# Editing a minibinder against a PTS sugar transporter subunit

Target, PTS sugar transporter subunit IIB from Coriobacteriales: MANKRVIIACGNGVATSTVVAAKVKDYCAANGVSIDVTQCRMIELHDKADDYDLVVTTGKFSDPDIKTPCIMAISLLTGINEEPTLQKIVAALQD

Starting design, an 81-residue minibinder: NAEVRRVKRNLRAYFALLVLEAREAKAAGRASARTRRYAHNIVIDAFDYVVDQLDLTDRERREVRNIAERGLRRIDDVFDN

Structure prediction before any mutation:
């Protein structure tokens, strides 16, 4: 049984994406979705994103050539609209 | 307002993480105008998101703006030293 693959991108380091990864993992597990998480820098997404089931970013990201769905996690860092964003992430992985 | 207080706490924590990331980039030899600009844009985007999503009083907006301005100064201090 294969886990869903999530890539979480930040810009300068791993501190913000680590916080996001913890929240996504906990919420997915609570909703019966098993995931494997990879963290990368935003500049690396162009080459990696289509190997994954979902992209989650800590900042604005746009690349029209990437087919993998992308969710911006600003809500998980500000605390505004946090649960709706987590629900959107789970829904994207349960298709 | 309890929601605004919680959001201010989250922003302070968020911007502390950006400062940590800036230090990591500098230590790795990746400090650049691009690295600084990325961190600035995140602070500005977070400020804009909060102001857009919450109905802040003038006082609350100033308090959130002050948190963002402190974040920008802390990031600049990393790259300037």
């Amino acid at each position: 049984m294969a886990n869903k693959r999530v890539i979480i991108a930040c810009g300068n380091g791993v501190a913000t994406s680590t916080v996001v990864a913890a929240k996504v993992k906990d919420y997915c597990a609570a909703n019966g979705v098993s995931i494997d998480v990879t963290q990368c820098r935003m500049i690396e997404l162009h080459d990696k994103a289509d190997d994954y089931d979902l992209v989650v970013t800590t900042g604005k990201f746009s690349d029209p050539d990437i087919k993998t769905p992308c969710i911006m996690a600003i809500s998980l860092l500000t605390g505004i609209n946090e649960e709706p964003t987590l629900q959107k992430i789970v829904a994207a992985l349960q298709d | 307002n309890a929601e605004v207080r919680r959001v201010k706490r989250n922003l302070r924590a968020y911007f502390a993480l950006l400062v940590l990331e800036a230090r990591e980039a500098k230590a790795a030899g990746r400090a650049s105008a691009r690295t600084r600009r990325y961190a600035h844009n995140i602070v500005i985007d977070a400020f804009d998101y909060v102001v857009d999503q919450l109905d802040l009083t003038d006082r609350e907006r100033r308090e959130v703006r002050n948190i963002a301005e402190r974040g920008l100064r802390r990031i600049d201090d990393v790259f300037d030293n």

The site includes the target's Gly11–Val14 loop, the helix that follows from Ala15, a loop at Thr58–Lys60, and the stretch from Met72 to Asn81. The binder meets it mainly with helix 1 and helix 2.

All structures and binding effects here are computed predictions, plausible but unmeasured. Each mutant is made from and compared with the working design, the best one so far. Edits always refer to binder residues.

## Mutant 1

If we make Leu17→Phe, do we lose affinity?

Yes, predicted affinity falls. Leu17, in helix 1, rests against the target's Ala15, Thr16 and Val19. Phenylalanine keeps Ala15 and Thr16 but loses Val19, suggesting that a flat ring fits this patch less well than a branched chain. Leu17 stays.

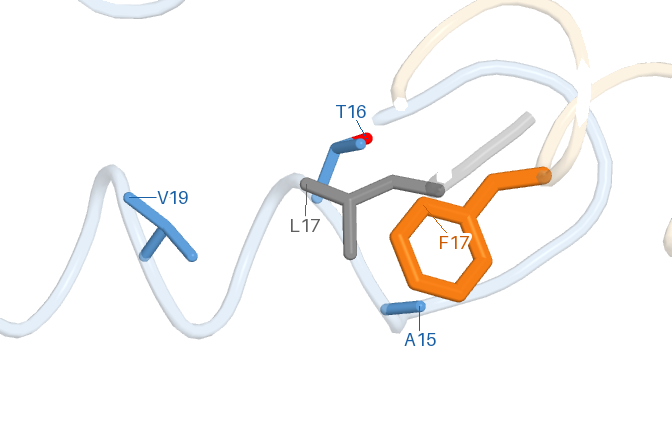
Leu17→Phe beside target Ala15, Thr16 and Val19, with the old side chain gray, the new one orange and the target's residues blue. Each close-up shows one of several predicted models, with close polar atoms joined by dashes; the description keeps to bonds found in a majority of the models.

## Mutant 2

Is Asp45→Tyr affinity-enhancing, affinity-reducing or affinity-neutral?

It is predicted to enhance affinity. Asp45, in helix 2, forms a salt bridge with target Lys60. Tyrosine gives up the charge pairing but still lies against Lys60 and reaches target Met72 and Ile74. Covering this largely nonpolar surface is probably worth more than the salt bridge. Binder Glu21 also gains hydrogen bonds to the backbone of target Asn12 and Gly13. Tyr45 joins the working design.

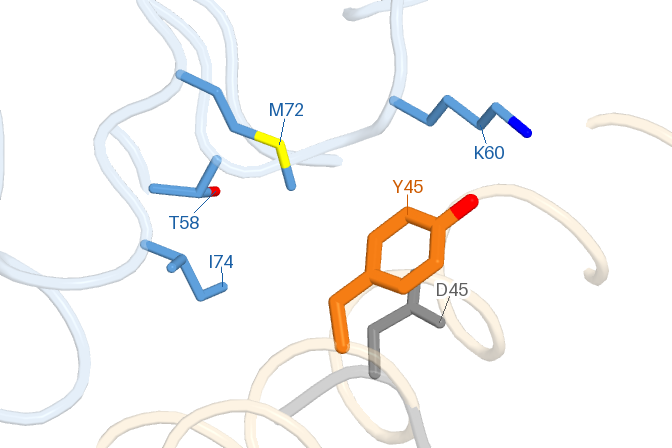
Asp45→Tyr with target Lys60, Met72 and Ile74.

## Mutant 3

How would Ile42→Asp change the binder's engagement with the target?

It strengthens the modelled engagement. Ile42, in helix 2, touches target Cys10, whereas aspartate only grazes target Gly11 and Gly59. Elsewhere, contacts come and go: binder Tyr14 picks up target Ile74, for example, while binder Leu18 loses target Thr16. These shifts do not clearly explain the improvement. Asp42 is carried forward.

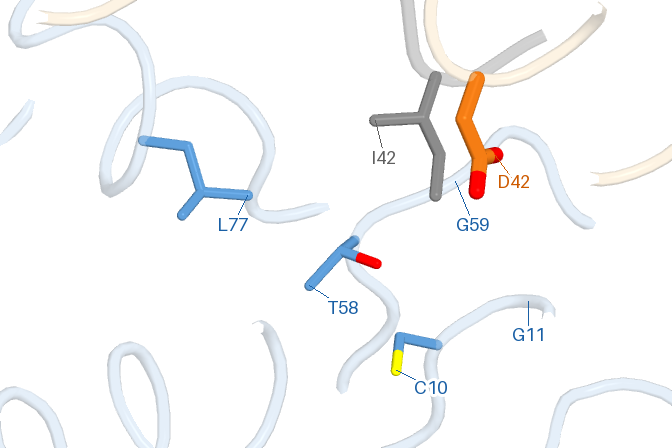
Ile42→Asp with target Cys10, Gly11 and Gly59.

## Mutant 4

Does Val7→Ile leave the binder's affinity intact?

Yes, predicted affinity is about the same. Both side chains sit against target Ile80 from helix 1, and isoleucine's extra carbon finds no new partner. Either seems sufficient for this hydrophobic contact. The working design keeps Val7.

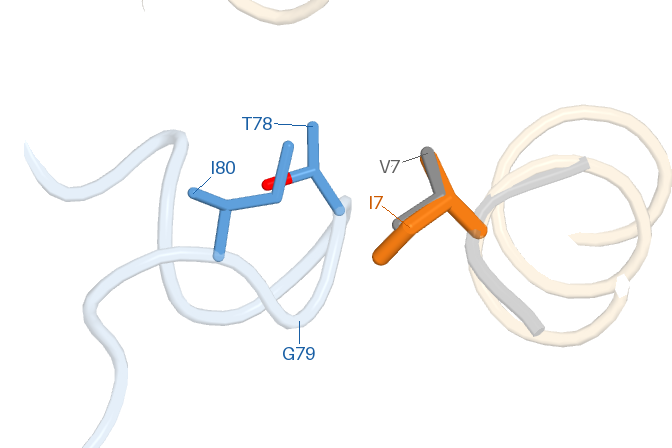
Val7→Ile with target Thr78, Gly79 and Ile80.

## Mutant 5

Would Leu18→Pro + Tyr38→Ala hurt the binder's grip on the target?

Yes, predicted binding is much weaker. In helix 1, Leu18 brushes target Thr16, and proline makes no lasting contact. In helix 2, Tyr38 covers target Gly11, while alanine only skims Asn12. Binder Arg30, Arg34 and Thr35 also lose packing against the target. Proline may distort the helix and alanine may leave a gap, but their effects cannot be separated. Neither edit is kept.

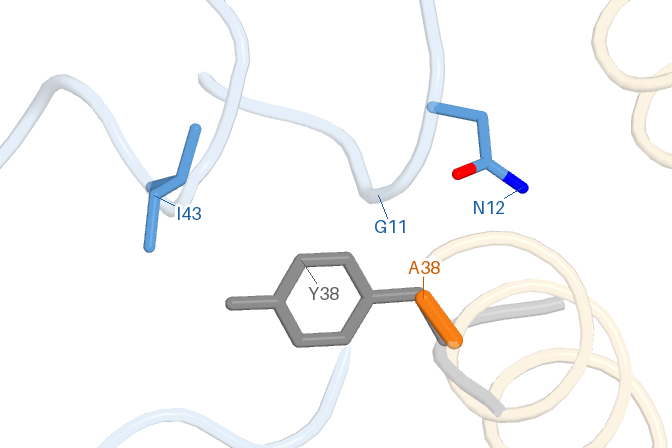
Tyr38→Ala with target Gly11, Asn12 and Ile43.

## Mutant 6

Does Tyr14→Ser + Tyr38→Gln improve complementarity at the interface?

Yes, predicted binding improves. Tyr14, in helix 1, lies against target Thr16, Ile74 and Leu77, whereas serine hardly reaches Thr16 and Leu77. Gln38 keeps the contact with target Gly11 and adds Asn12. Binder Leu18 regains target Thr16, and binder Glu21 recovers a hydrogen bond to the target's Asn12 backbone. Slimmer side chains may let the helices settle against the loop, though neither edit can be credited alone. Both enter the working design.

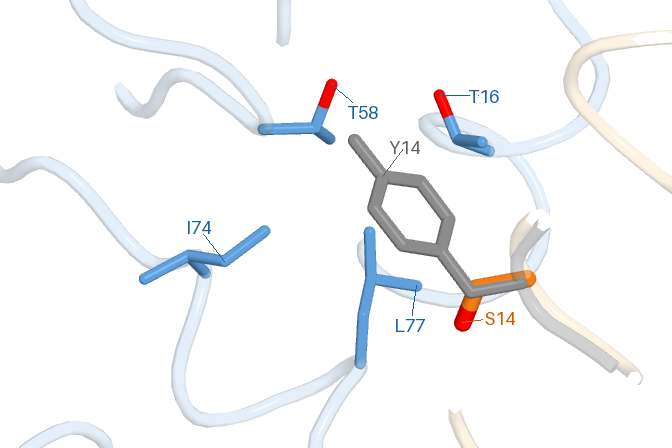
Tyr14→Ser with target Thr16, Ile74 and Leu77.

## Mutant 7

If we make Leu18→Met, do we lose affinity?

No, predicted affinity is roughly maintained. Methionine touches target Thr16 just as leucine does. Both are hydrophobic and comfortable in a helix, which probably makes them interchangeable here. Leu18 stays.

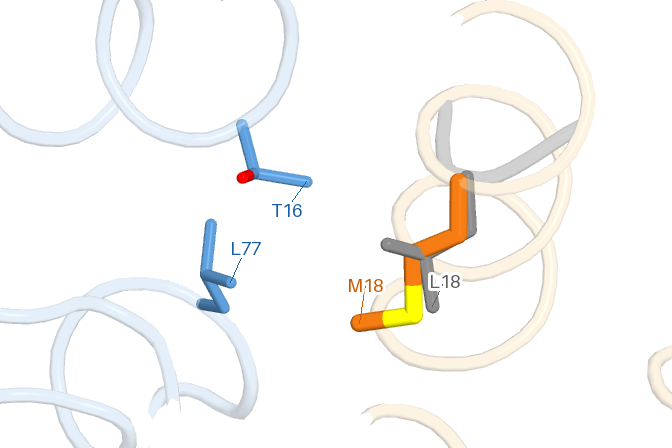
Leu18→Met with target Thr16 and Leu77.

## Mutant 8

Is Asn10→Val affinity-enhancing, affinity-reducing or affinity-neutral?

It is predicted to reduce affinity sharply. Asn10, in helix 1, touches target Thr78 and hydrogen-bonds to its backbone. Valine contacts Thr78 and Gly79, but its side chain cannot form that bond. Binder Tyr49 also loses its hydrogen bond to the target's Ile80 backbone. New packing appears elsewhere without compensating, so this spot seems to favor a polar side chain. Asn10 is retained.

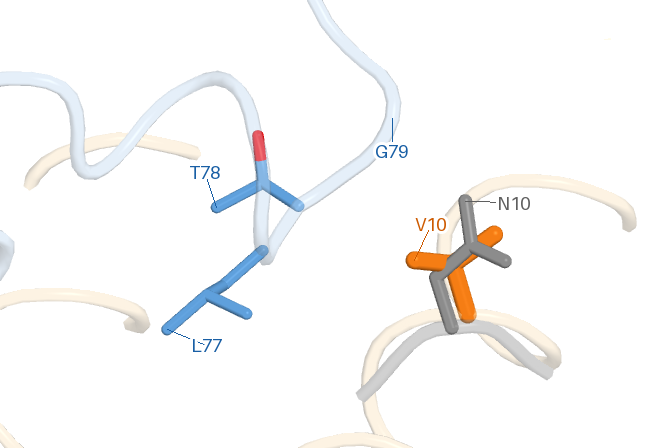
Asn10→Val with target Leu77, Thr78 and Gly79.

## Mutant 9

How would Thr35→Ala change the binder's engagement with the target?

It leaves the modelled engagement essentially unchanged. Thr35, in helix 2, leans on target Asn12 and hydrogen-bonds to it through the binder's backbone. Alanine loses the packing but keeps the bond, which suggests that the side chain adds little. The working design keeps Thr35.

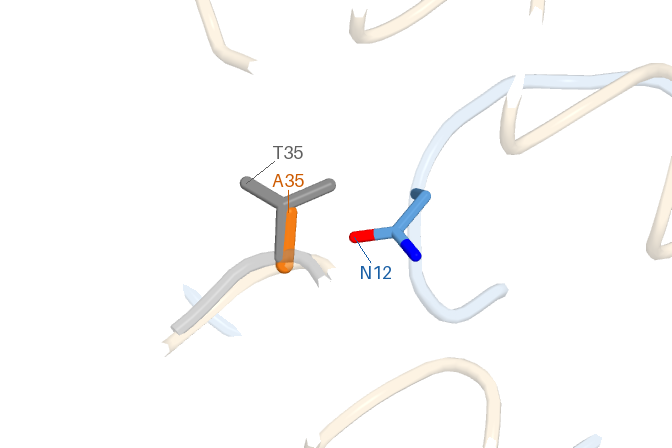
Thr35→Ala with target Asn12.

## Mutant 10

Does Ser14→Tyr + Tyr45→Asp leave the binder's affinity intact?

No, predicted affinity drops. Both edits restore starting residues. Tyr14 makes fuller contact with target Thr16 and Leu77 than serine does. Asp45 hydrogen-bonds to the backbone of target Lys60 but gives up the ring's contacts with Gly59 and Ile74. Binder Leu18 loses target Thr16, and binder Glu21 loses its bond to target Asn12. The result agrees with mutants 2 and 6, without showing which reversal costs more. Neither is kept.

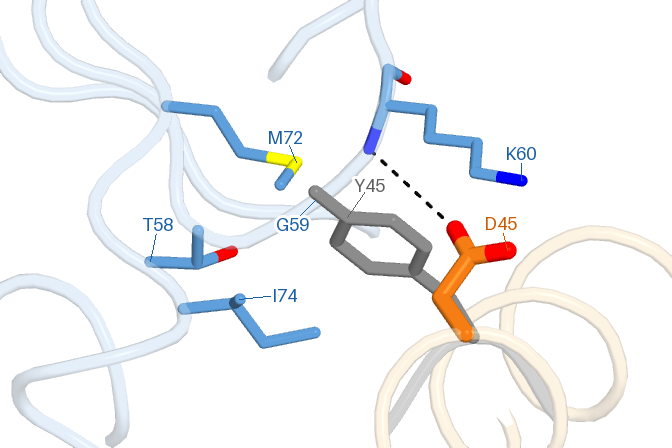
Tyr45→Asp with target Gly59, Lys60 and Ile74.

## Mutant 11

Would Arg34→Glu hurt the binder's grip on the target?

No, binding is expected to hold steady. Arg34, in helix 2, lies against target Ile43, while the shorter glutamate finds no stable partner. Neither that contact nor the positive charge appears to matter much. Arg34 stays.

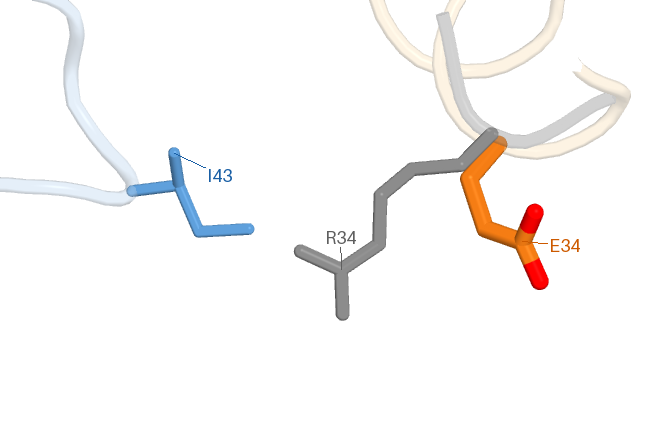
Arg34→Glu with target Ile43.

## Mutant 12

Does Tyr45→Leu improve complementarity at the interface?

No, predicted binding worsens. Leucine still meets target Gly59 and Lys60 but trades Ile74 for Met72, and binder Glu21 again loses its bond to the target's Asn12 backbone. Hydrophobicity alone seems insufficient. Tyrosine reaches Ile74 where neither leucine nor aspartate does, which may explain its advantage. Tyr45 remains.

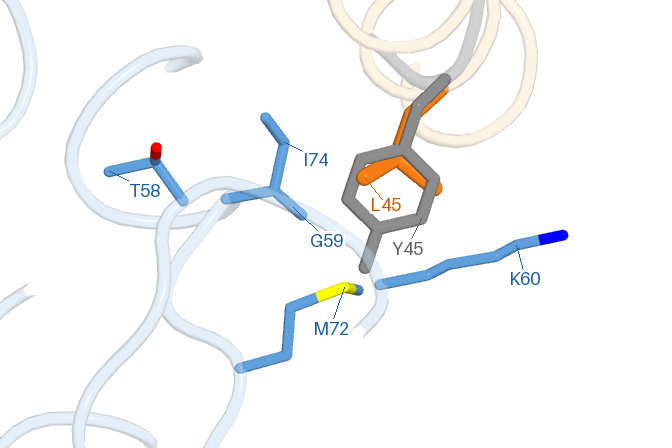
Tyr45→Leu with target Gly59, Lys60, Met72 and Ile74.

## Mutant 13

If we make Arg23→Lys + Arg34→Glu, do we lose affinity?

No, predicted affinity stays about level. Position 23, in helix 1, makes no persistent target contact with either basic side chain. Glu34 again lets go of target Ile43, with as little effect as in mutant 11. The working design is unchanged.

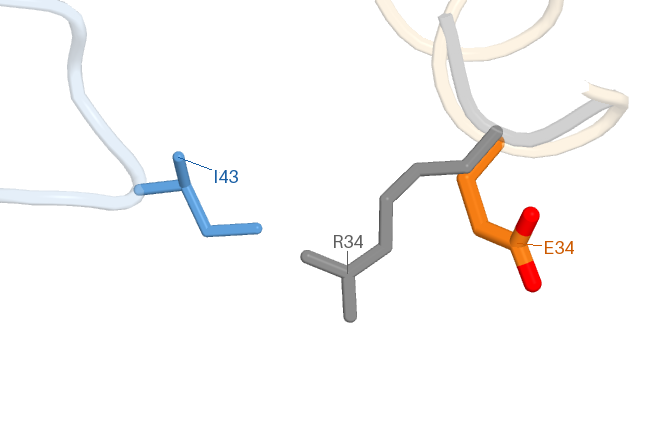
Arg34→Glu with target Ile43.

## Mutant 14

Is Glu21→Asn + Tyr45→Asp affinity-enhancing, affinity-reducing or affinity-neutral?

It is predicted to reduce affinity greatly. From helix 1, Glu21 hydrogen-bonds to the backbone of target Asn12, Gly13, Ala15 and Thr16, and to the Thr16 side chain. Backbone NH groups at the start of a helix generally suit a negative charge. The shorter, neutral asparagine bonds to Val14, Ala15 and Thr16 but no longer to Asn12 or Gly13. Asp45 again loses target Gly59 and Ile74.

The drop exceeds that of mutant 10, which also carries Asp45. This points toward Glu21 without isolating it. Both edits are discarded.

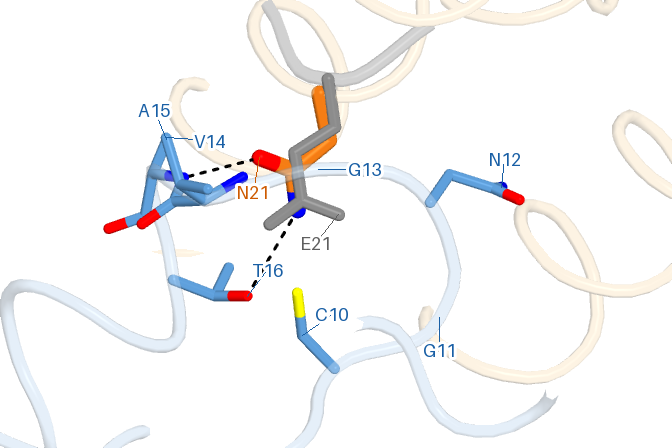
Glu21→Asn with the target's Cys10–Thr16 segment.

## Mutant 15

How would Glu21→Ile + Glu24→Trp change the binder's engagement with the target?

It severely weakens the modelled engagement. No reliable bound arrangement emerges, so the new contacts are unknown. Isoleucine cannot replace Glu21's hydrogen bonds, and tryptophan adds bulk further along helix 1, where Glu24 only brushes target Gly13 and Val14. Either could contribute, and neither is carried forward.

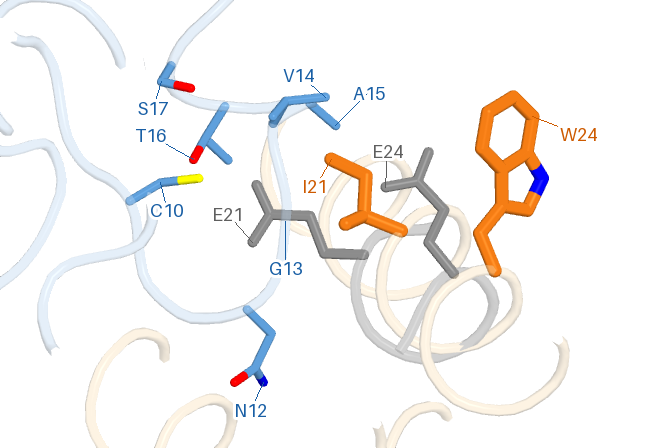
Glu21→Ile + Glu24→Trp, laid onto the working design's pose, with target Cys10 and Asn12–Ser17.

## Mutant 16

Does Arg6→His leave the binder's affinity intact?

Yes, predicted affinity is largely intact. Arg6, in helix 1, hydrogen-bonds to the backbone of target Gly79, while histidine simply rests against that residue. Binder Leu17 gains target Val19, and binder Asn10 loses its bond to target Thr78. That bond alone therefore may not explain the large drop in mutant 8. Arg6 stays.

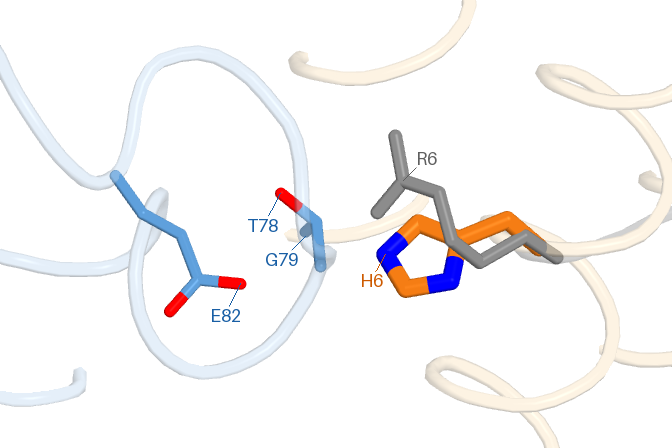
Arg6→His with target Thr78, Gly79 and Glu82.

## The final design

The best design overall is mutant 6, which carries Tyr14→Ser + Tyr38→Gln + Ile42→Asp + Asp45→Tyr. It is predicted to bind far better than the starting design, and its interface is modelled with confidence.

Final sequence: NAEVRRVKRNLRASFALLVLEAREAKAAGRASARTRRQAHNDVIYAFDYVVDQLDLTDRERREVRNIAERGLRRIDDVFDN

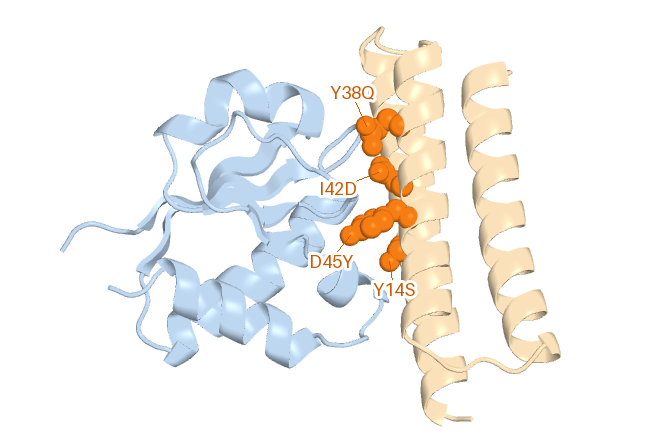
The whole final complex, with the target pale blue, the binder pale orange and the side chains that differ from the start as orange spheres.

## What this target wants from a binder

The predictions favor a glutamate at binder position 21, hydrogen-bonded into the target's Asn12–Thr16 segment, although it is only ever replaced alongside another edit. They also favor tyrosine at 45, spanning target Gly59, Lys60 and Ile74, and a polar asparagine at 10, beside target Thr78. Leucine suits 17 and aspartate suits 42, while a small serine at 14 and glutamine at 38 do well as a pair.

Binder Val7, Tyr49, Val50, Gln53 and Leu54 surround target Ile80 in the model, but only Val7 is varied, so the needs of the others remain untested. Positions 6, 7, 18, 23, 34 and 35 tolerate the substitutions tried, apart from the mutant carrying Pro18.

The predictions argue against valine at 10, phenylalanine at 17, and leucine or aspartate at 45. With less certainty, they also argue against removing the carboxylate at 21, or combining proline at 18 with alanine at 38.